User: The target is the hemocin immunity protein from Pasteurellaceae: MGVIGPHEGKELDLMLRGLKNLALFYTDYNIPDGFIPYLESGFFKVKKIRINISNKNFFYYYIIYKQKHKRKAKKLSLLLEKSKNCFNSNYERKIGKLLGYSKDDIEFYIETCIYNTINLIP

The starting binder is a nanobody: QVQLVESGGGMVQPGGSLRLSCAASGFLFVLSVMSWVRRAPGKGPEWVSTINFGNGNTNYADSVKGRFTISRDNAKNTLYLQMNSLKPEDTALYYCAALEHGNYPQHWGQGTQVTVSS

Modelled complex:
Amino acid sequence: MGVIGPHEGKELDLMLRGLKNLALFYTDYNIPDGFIPYLESGFFKVKKIRINISNKNFFYYYIIYKQKHKRKAKKLSLLLEKSKNCFNSNYERKIGKLLGYSKDDIEFYIETCIYNTINLIP
Amino acid sequence: QVQLVESGGGMVQPGGSLRLSCAASGFLFVLSVMSWVRRAPGKGPEWVSTINFGNGNTNYADSVKGRFTISRDNAKNTLYLQMNSLKPEDTALYYCAALEHGNYPQHWGQGTQVTVSS
Repeated sequence: MGVIGPHEGKELDLMLRGLKNLALFYTDYNIPDGFIPYLESGFFKVKKIRINISNKNFFYYYIIYKQKHKRKAKKLSLLLEKSKNCFNSNYERKIGKLLGYSKDDIEFYIETCIYNTINLIP
Repeated sequence: QVQLVESGGGMVQPGGSLRLSCAASGFLFVLSVMSWVRRAPGKGPEWVSTINFGNGNTNYADSVKGRFTISRDNAKNTLYLQMNSLKPEDTALYYCAALEHGNYPQHWGQGTQVTVSS
């Protein structure tokens, strides 16, 4: 059975170990401080994507990646743009795979989104 | 700080209606899958309804289908549950839940009480 938030707090370590190719954060406060030296040195790159909610409201996604995964980062950005207007389980599977989640974690997320949030009350 | 604050609960007679609200802050509401979950006295949690981000596709538990309507207002960061034709079996503490896109963080409110009795 999968888990919700399986990479939370572990993104830098997983990327340094080569177990995660892309990390996704919202707004600057969500990027863990440990990334800063790697972003400053250029070891990691960041792709900033503006998502408009309305004429006056927007937010940003931040995709962190190594240069060798630039094409995957572009693919993720396009999927995020497509998914903003319509929940699509196929897009969510592709997004989850690009972010390095297991099949079990991806399917658990999708099931939770569609059918079931039971057993998750804190 | 993430907050989900439910309101609109109360006492109502069978056949009546209530509208629940869930005010959200501190996370990306517009890209979150939002759900209502209820817990009756002495029972485990029961999923009620889910509304996805984007086009707002909805789904409902069989026990509430046709009577309850989930909706969201992304400009106000607010989730709603319109409950019509209420039955004593709908008596429960109703929770708002959010599941953020991409990284899958999950958030819960504290609940609002709905009591359906004569």

How does it sit on the target?

Model: It has no pose that can be trusted. All structures and binding outcomes here are computed, and none is measured. Numbering runs sequentially along each chain, rather than by an antibody scheme.

User: What does proline in place of the binder's Phe53, in CDR2, do?

Model: The predicted effect is negative, so the start remains the working design. Proline removes an aromatic ring and restricts the backbone, but neither version docks reliably enough to explain the result.

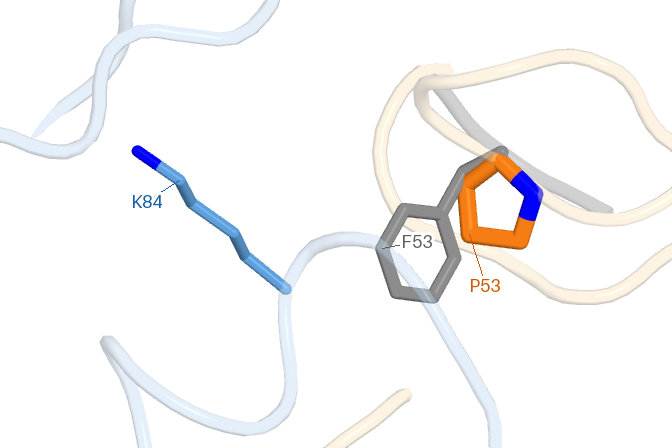
Proline (orange) in place of Phe53 (gray), with target Lys84 (blue) and the old binder laid onto the new pose. Throughout, dashed lines are the polar contacts of just the one model drawn; the text counts only contacts that most of the models share.

User: And isoleucine in place of Asn52, with tyrosine in place of His101?

Model: Together they have a negative predicted effect. The pose stays uncertain, and the CDR2 and CDR3 substitutions cannot be judged separately.

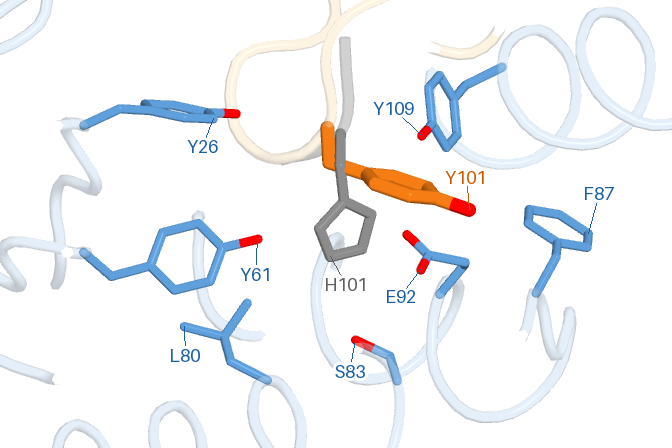
Tyrosine in place of His101, with target residues including Tyr26, Tyr61 and Glu92.

User: Isoleucine in place of Glu100, in CDR3?

Model: The predicted effect is neutral. Trading an acid for a hydrophobic branch leaves the placement unresolved, and Glu100 stays.

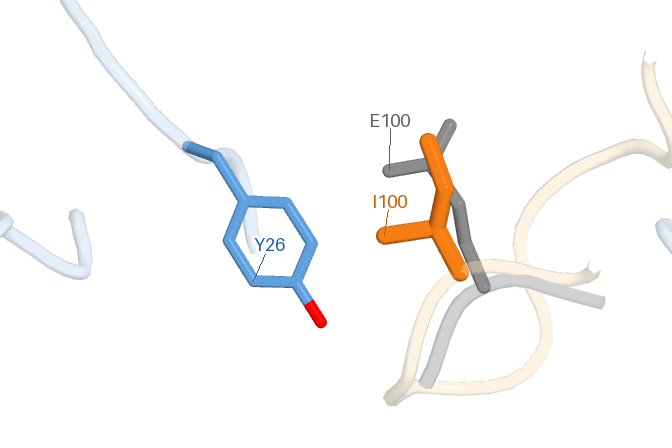
Isoleucine in place of Glu100, with target Tyr26.

User: What about histidine in place of Asn55?

Model: This round is also predicted to be neutral. A polar ring in CDR2 brings no dependable pose and is not kept.

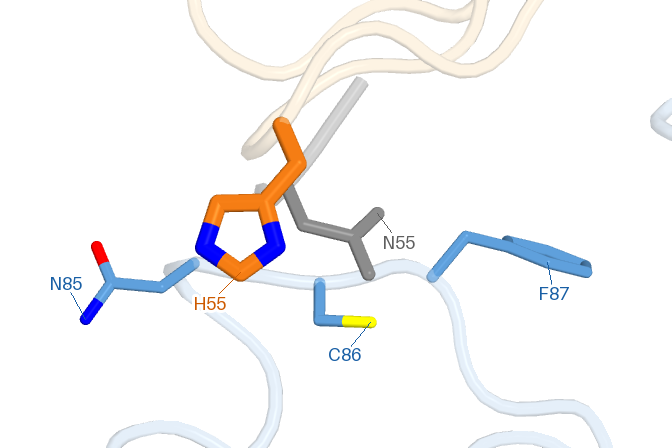
Histidine in place of Asn55, with target Asn85, Cys86 and Phe87.

User: Methionine in place of Phe53?

Model: The prediction is negative. Methionine is still hydrophobic, though more flexible, and there are no trustworthy contacts to say why it fares worse.

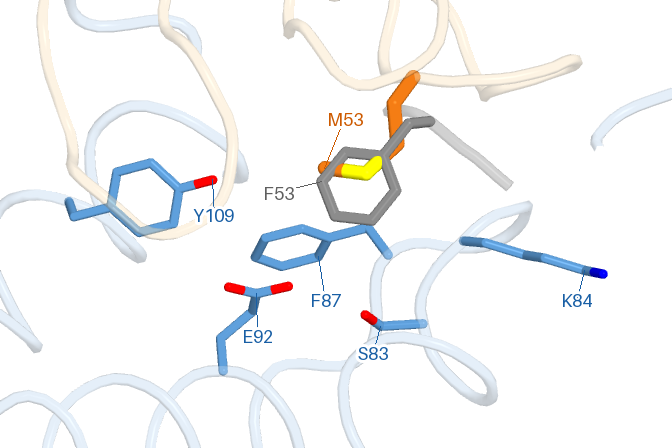
Methionine in place of Phe53, with target residues including Phe87 and Tyr109.

User: How does serine in place of Thr50 fare?

Model: Its predicted effect is neutral. CDR2 keeps a hydroxyl and loses a methyl group, with the docking still unsettled. Threonine stays.

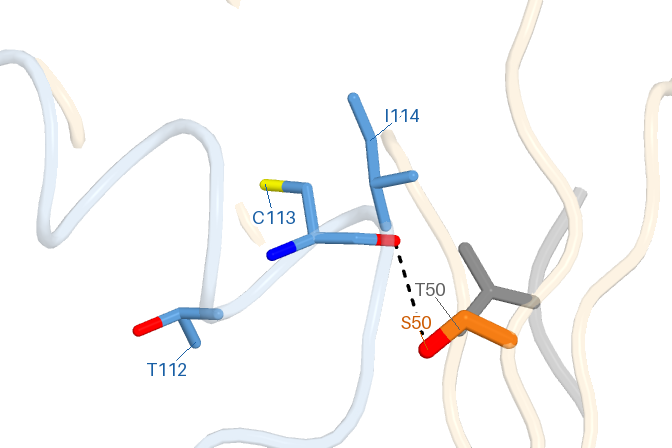
Serine in place of Thr50, with target Thr112, Cys113 and Ile114.

User: Aspartate in place of Asn103, along with histidine in place of Gln106?

Model: For this CDR3 pair, the predicted effect is negative. Neither can be blamed alone, and the uncertain pose offers no explanation.

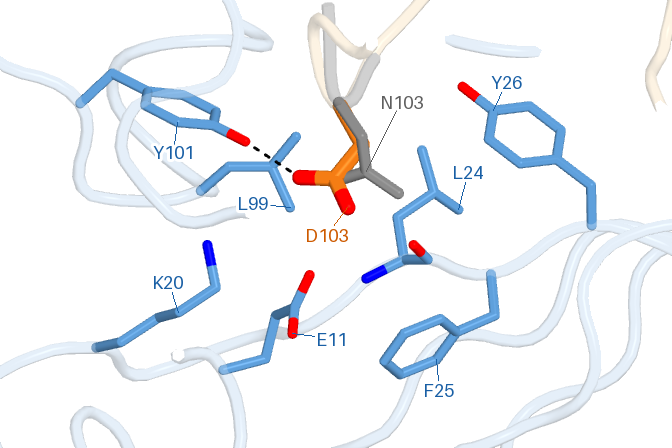
Aspartate in place of Asn103, with target residues including Leu24, Tyr26 and Tyr101.

User: What about arginine in place of Leu31, in CDR1?

Model: The predicted effect is positive, and this becomes the working design. The binder now takes a well-defined position, with Arg31 lying against target Phe59 and hydrogen bonding to target Tyr61 and to both the side chain and backbone of Ser83. Arginine's long stem can cover a ring while its tip donates hydrogen bonds that leucine cannot, which plausibly anchors the loop.

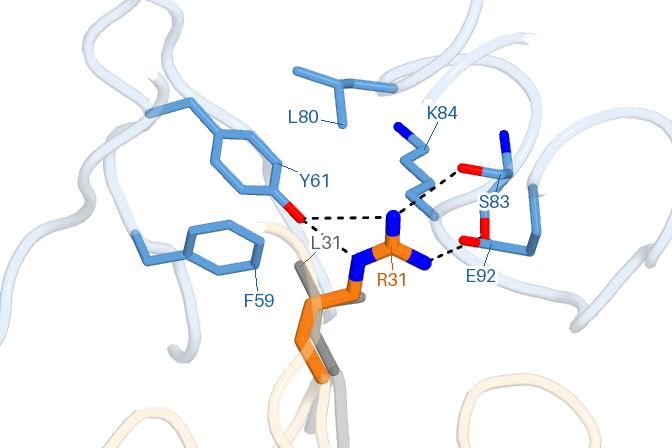
Arginine in place of Leu31, with target residues including Phe59, Tyr61 and Ser83.

User: Aspartate in place of Asn55?

Model: It comes out neutral in the prediction, so Asn55 stays. Either residue makes a backbone-to-backbone hydrogen bond with target Asn85, which may be why the side chain matters little. Elsewhere, binder Pro45 shifts from target Ile121 to Leu120, binder Gln106 leaves Leu120, and binder His101 gains a hydrogen bond to target Tyr61.

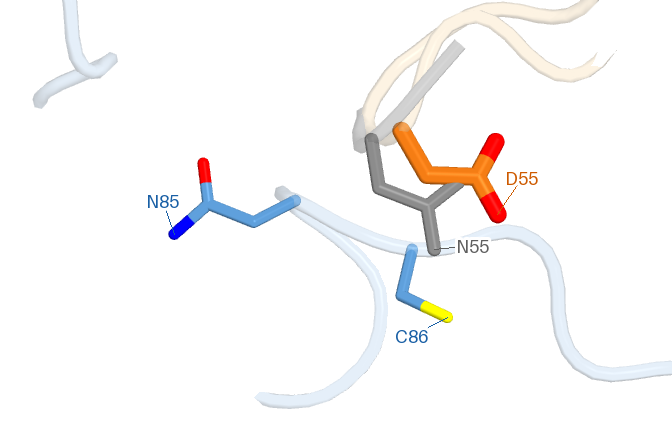
Aspartate in place of Asn55, with target Asn85 and Cys86.

User: And tryptophan in place of Leu99, in CDR3?

Model: That has a negative predicted effect. Leucine nestles against target Ile4, Tyr109 and Thr112, whereas with tryptophan the reliable pose is lost. The double ring is probably too bulky for that space.

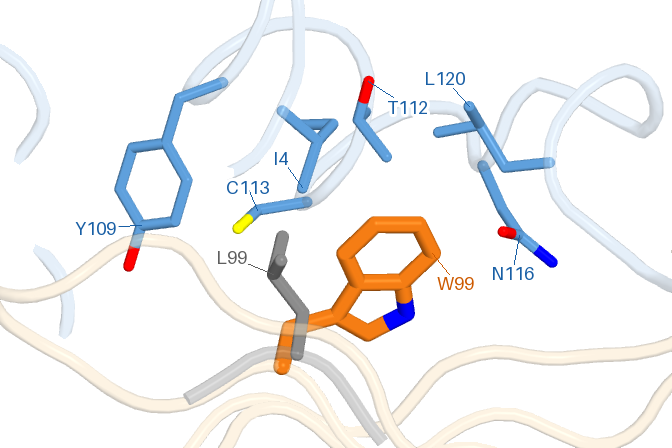
Tryptophan in place of Leu99, with target residues including Ile4, Tyr109 and Thr112.

User: Tryptophan in place of Glu100?

Model: Again the predicted effect is negative. Glutamate hydrogen bonds to target Tyr26, and the substitution leaves the docking uncertain. Added bulk or the loss of that bond could be responsible. Isoleucine was neutral here, but in a design with no settled pose to lose.

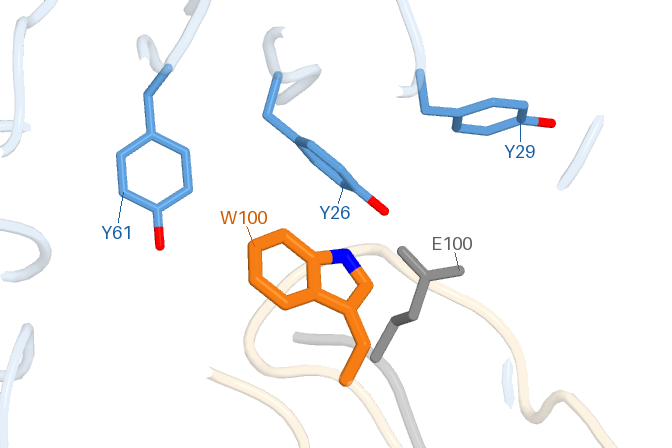
Tryptophan in place of Glu100, with target Tyr26, Tyr29 and Tyr61.

User: What of glutamate in place of Asn52, with alanine in place of Gly102?

Model: The pair's predicted effect is positive, and both enter the working design. Binder position 52 still rests on target Phe87, and the backbone at 102 still hydrogen bonds to target Tyr101, while binder His101 loses contact with target Ile95. These contacts do not explain the gain, and neither substitution can take sole credit.

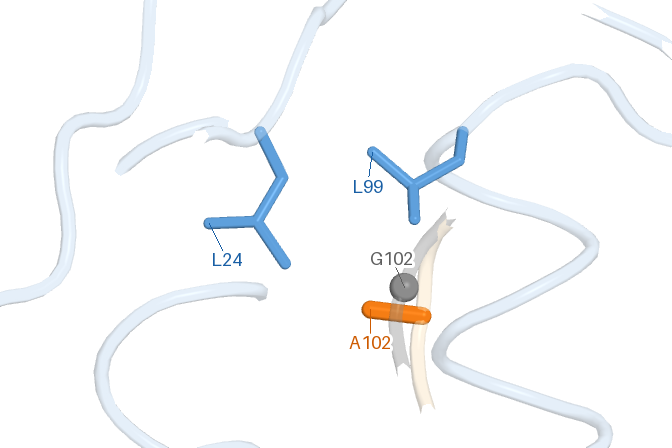
Alanine in place of Gly102, with target Leu24 and Leu99.

User: On this design, what does proline in place of Phe53 do?

Model: The prediction is negative. Phenylalanine sits against target Phe87, but proline only grazes Cys86 and Phe87, and binder Pro105 loses its contact with target Tyr29. Looser packing in both loops may account for it.

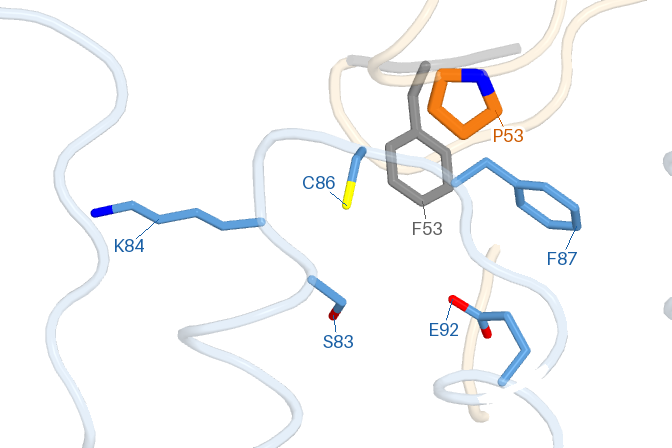
Proline in place of Phe53, with target residues including Cys86 and Phe87.

User: Leucine in place of His101?

Model: The predicted effect is neutral, and histidine stays. Both side chains lean on target Tyr61, suggesting that this contact does not require a ring.

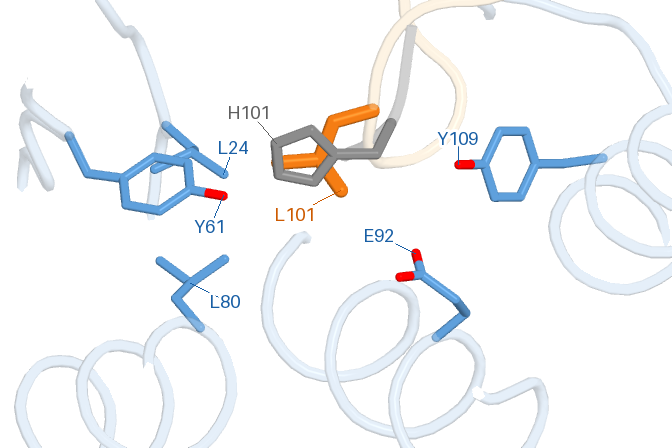
Leucine in place of His101, with target residues including Tyr61, Leu80 and Glu92.

User: How about arginine in place of Pro105, in CDR3?

Model: The predicted effect is strongly positive, and Arg105 joins the working design. Like proline, it touches target Glu8 and Tyr29, but it adds a salt bridge to Glu8. Its neighbors adjust too: binder Asn103 and the backbone of His101 gain hydrogen bonds to target Tyr26, while binder Glu100 loses its packing there, and binder Tyr104 reaches target Ile106. Charge pairing probably helps, and releasing proline's backbone constraint may let the loop fit more closely.

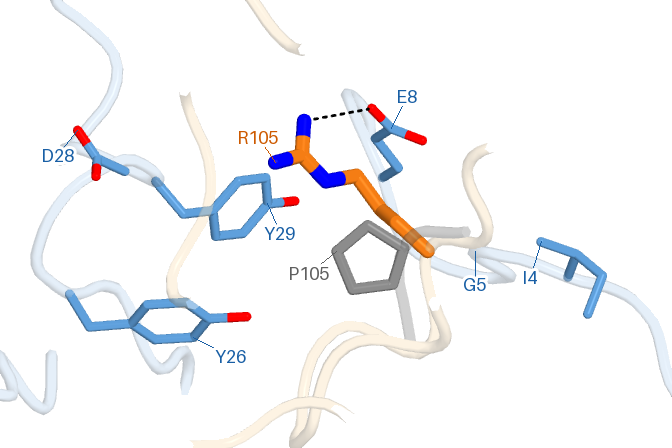
Arginine in place of Pro105, with target residues including Glu8, Tyr26 and Tyr29.

User: Aspartate in place of Asn103, by itself?

Model: This round is predicted to be negative. Asparagine hydrogen bonds to target Tyr26 and lies against Tyr29, whereas aspartate merely brushes target Gly5, Pro6, Tyr26 and Tyr101. Binder His101 also loses its backbone bond to Tyr26 and its packing against target Tyr61, although binder Ala102 picks up target Leu24. The two side chains are similar in size, so the added charge or missing hydrogen bond donor is the likely cause.

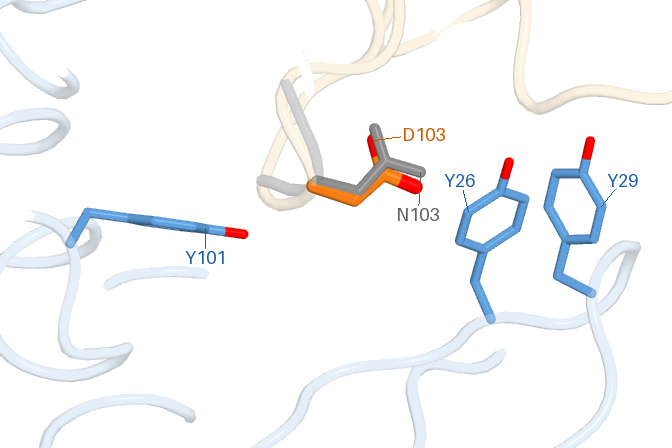
Aspartate in place of Asn103, with target Tyr26, Tyr29 and Tyr101.

User: On the current design, what does proline in place of Phe53 do?

Model: Here the predicted effect is positive, and proline is kept. It rests against target Phe87, as phenylalanine does. Binder Arg31 trades hydrogen bonds with the side chains of target Tyr61 and Ser83 for bonds to the backbone of Ser83 and Lys84, and also packs against Lys84. Binder Trp47 loses contact with target Tyr115.

This substitution was unfavorable twice, and only Arg105 separates this background from the previous attempt. A better seated CDR3 may allow the smaller, stiffer proline to stay against Phe87.

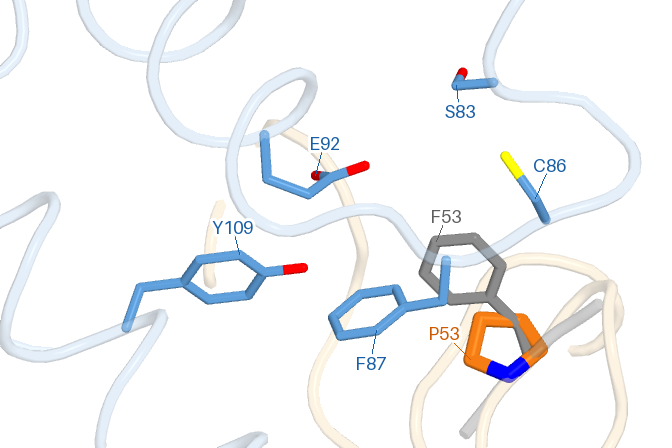
Proline in place of Phe53, with target residues including Ser83, Cys86 and Phe87.

User: Which design ranks highest overall?

Model: The one carrying Arg31, Glu52, Pro53, Ala102 and Arg105. It is predicted to be far better than the start, with a confidently modelled interface.

Its sequence is: QVQLVESGGGMVQPGGSLRLSCAASGFLFVRSVMSWVRRAPGKGPEWVSTIEPGNGNTNYADSVKGRFTISRDNAKNTLYLQMNSLKPEDTALYYCAALEHANYRQHWGQGTQVTVSS

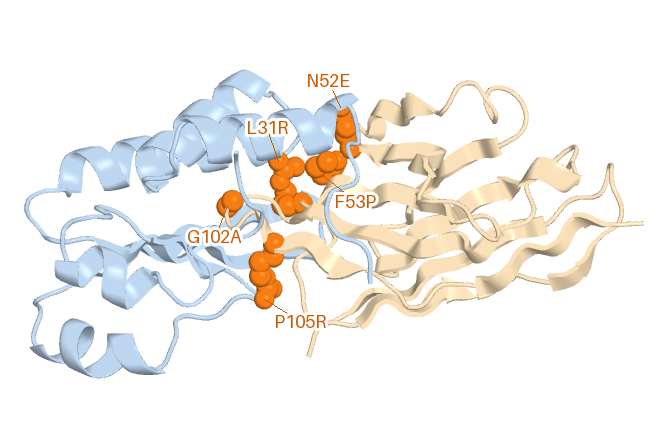
The whole final complex, with the target pale blue, the binder pale orange and the side chains that differ from the start as orange spheres.

User: What does this target want from a binder?

Model: The predictions favor arginine at two binder positions: at 31, to cover target Phe59 and hydrogen bond to the backbone of Ser83, Lys84 and Cys86, and at 105, to pair with target Glu8.

In the rest of CDR3, they favor a medium-sized hydrophobic residue at 99 against target Tyr109, Thr112 and Cys113, and hydrogen bonds to target Tyr26 from binder Glu100, Asn103 and the backbone at 101. Histidine or leucine at 101 can meet target Tyr61, while binder Tyr104 spreads over target Pro6, Tyr101, Ile106 and Tyr109.

Packing extends beyond that loop. Binder Val33, Glu52 and Pro53 gather around target Phe87, and framework residues Val37, Pro45, Trp47 and Trp108 hold the target's hydrophobic tail from Ile118 to Pro122, though no substitution tests those framework positions. Position 55 tolerates the polar alternatives tried.

The predictions disfavor tryptophan at 99 or 100 and aspartate at 103. They favor proline at 53 only in the design that already has Arg105, so a substitution is best judged together with the loops around it.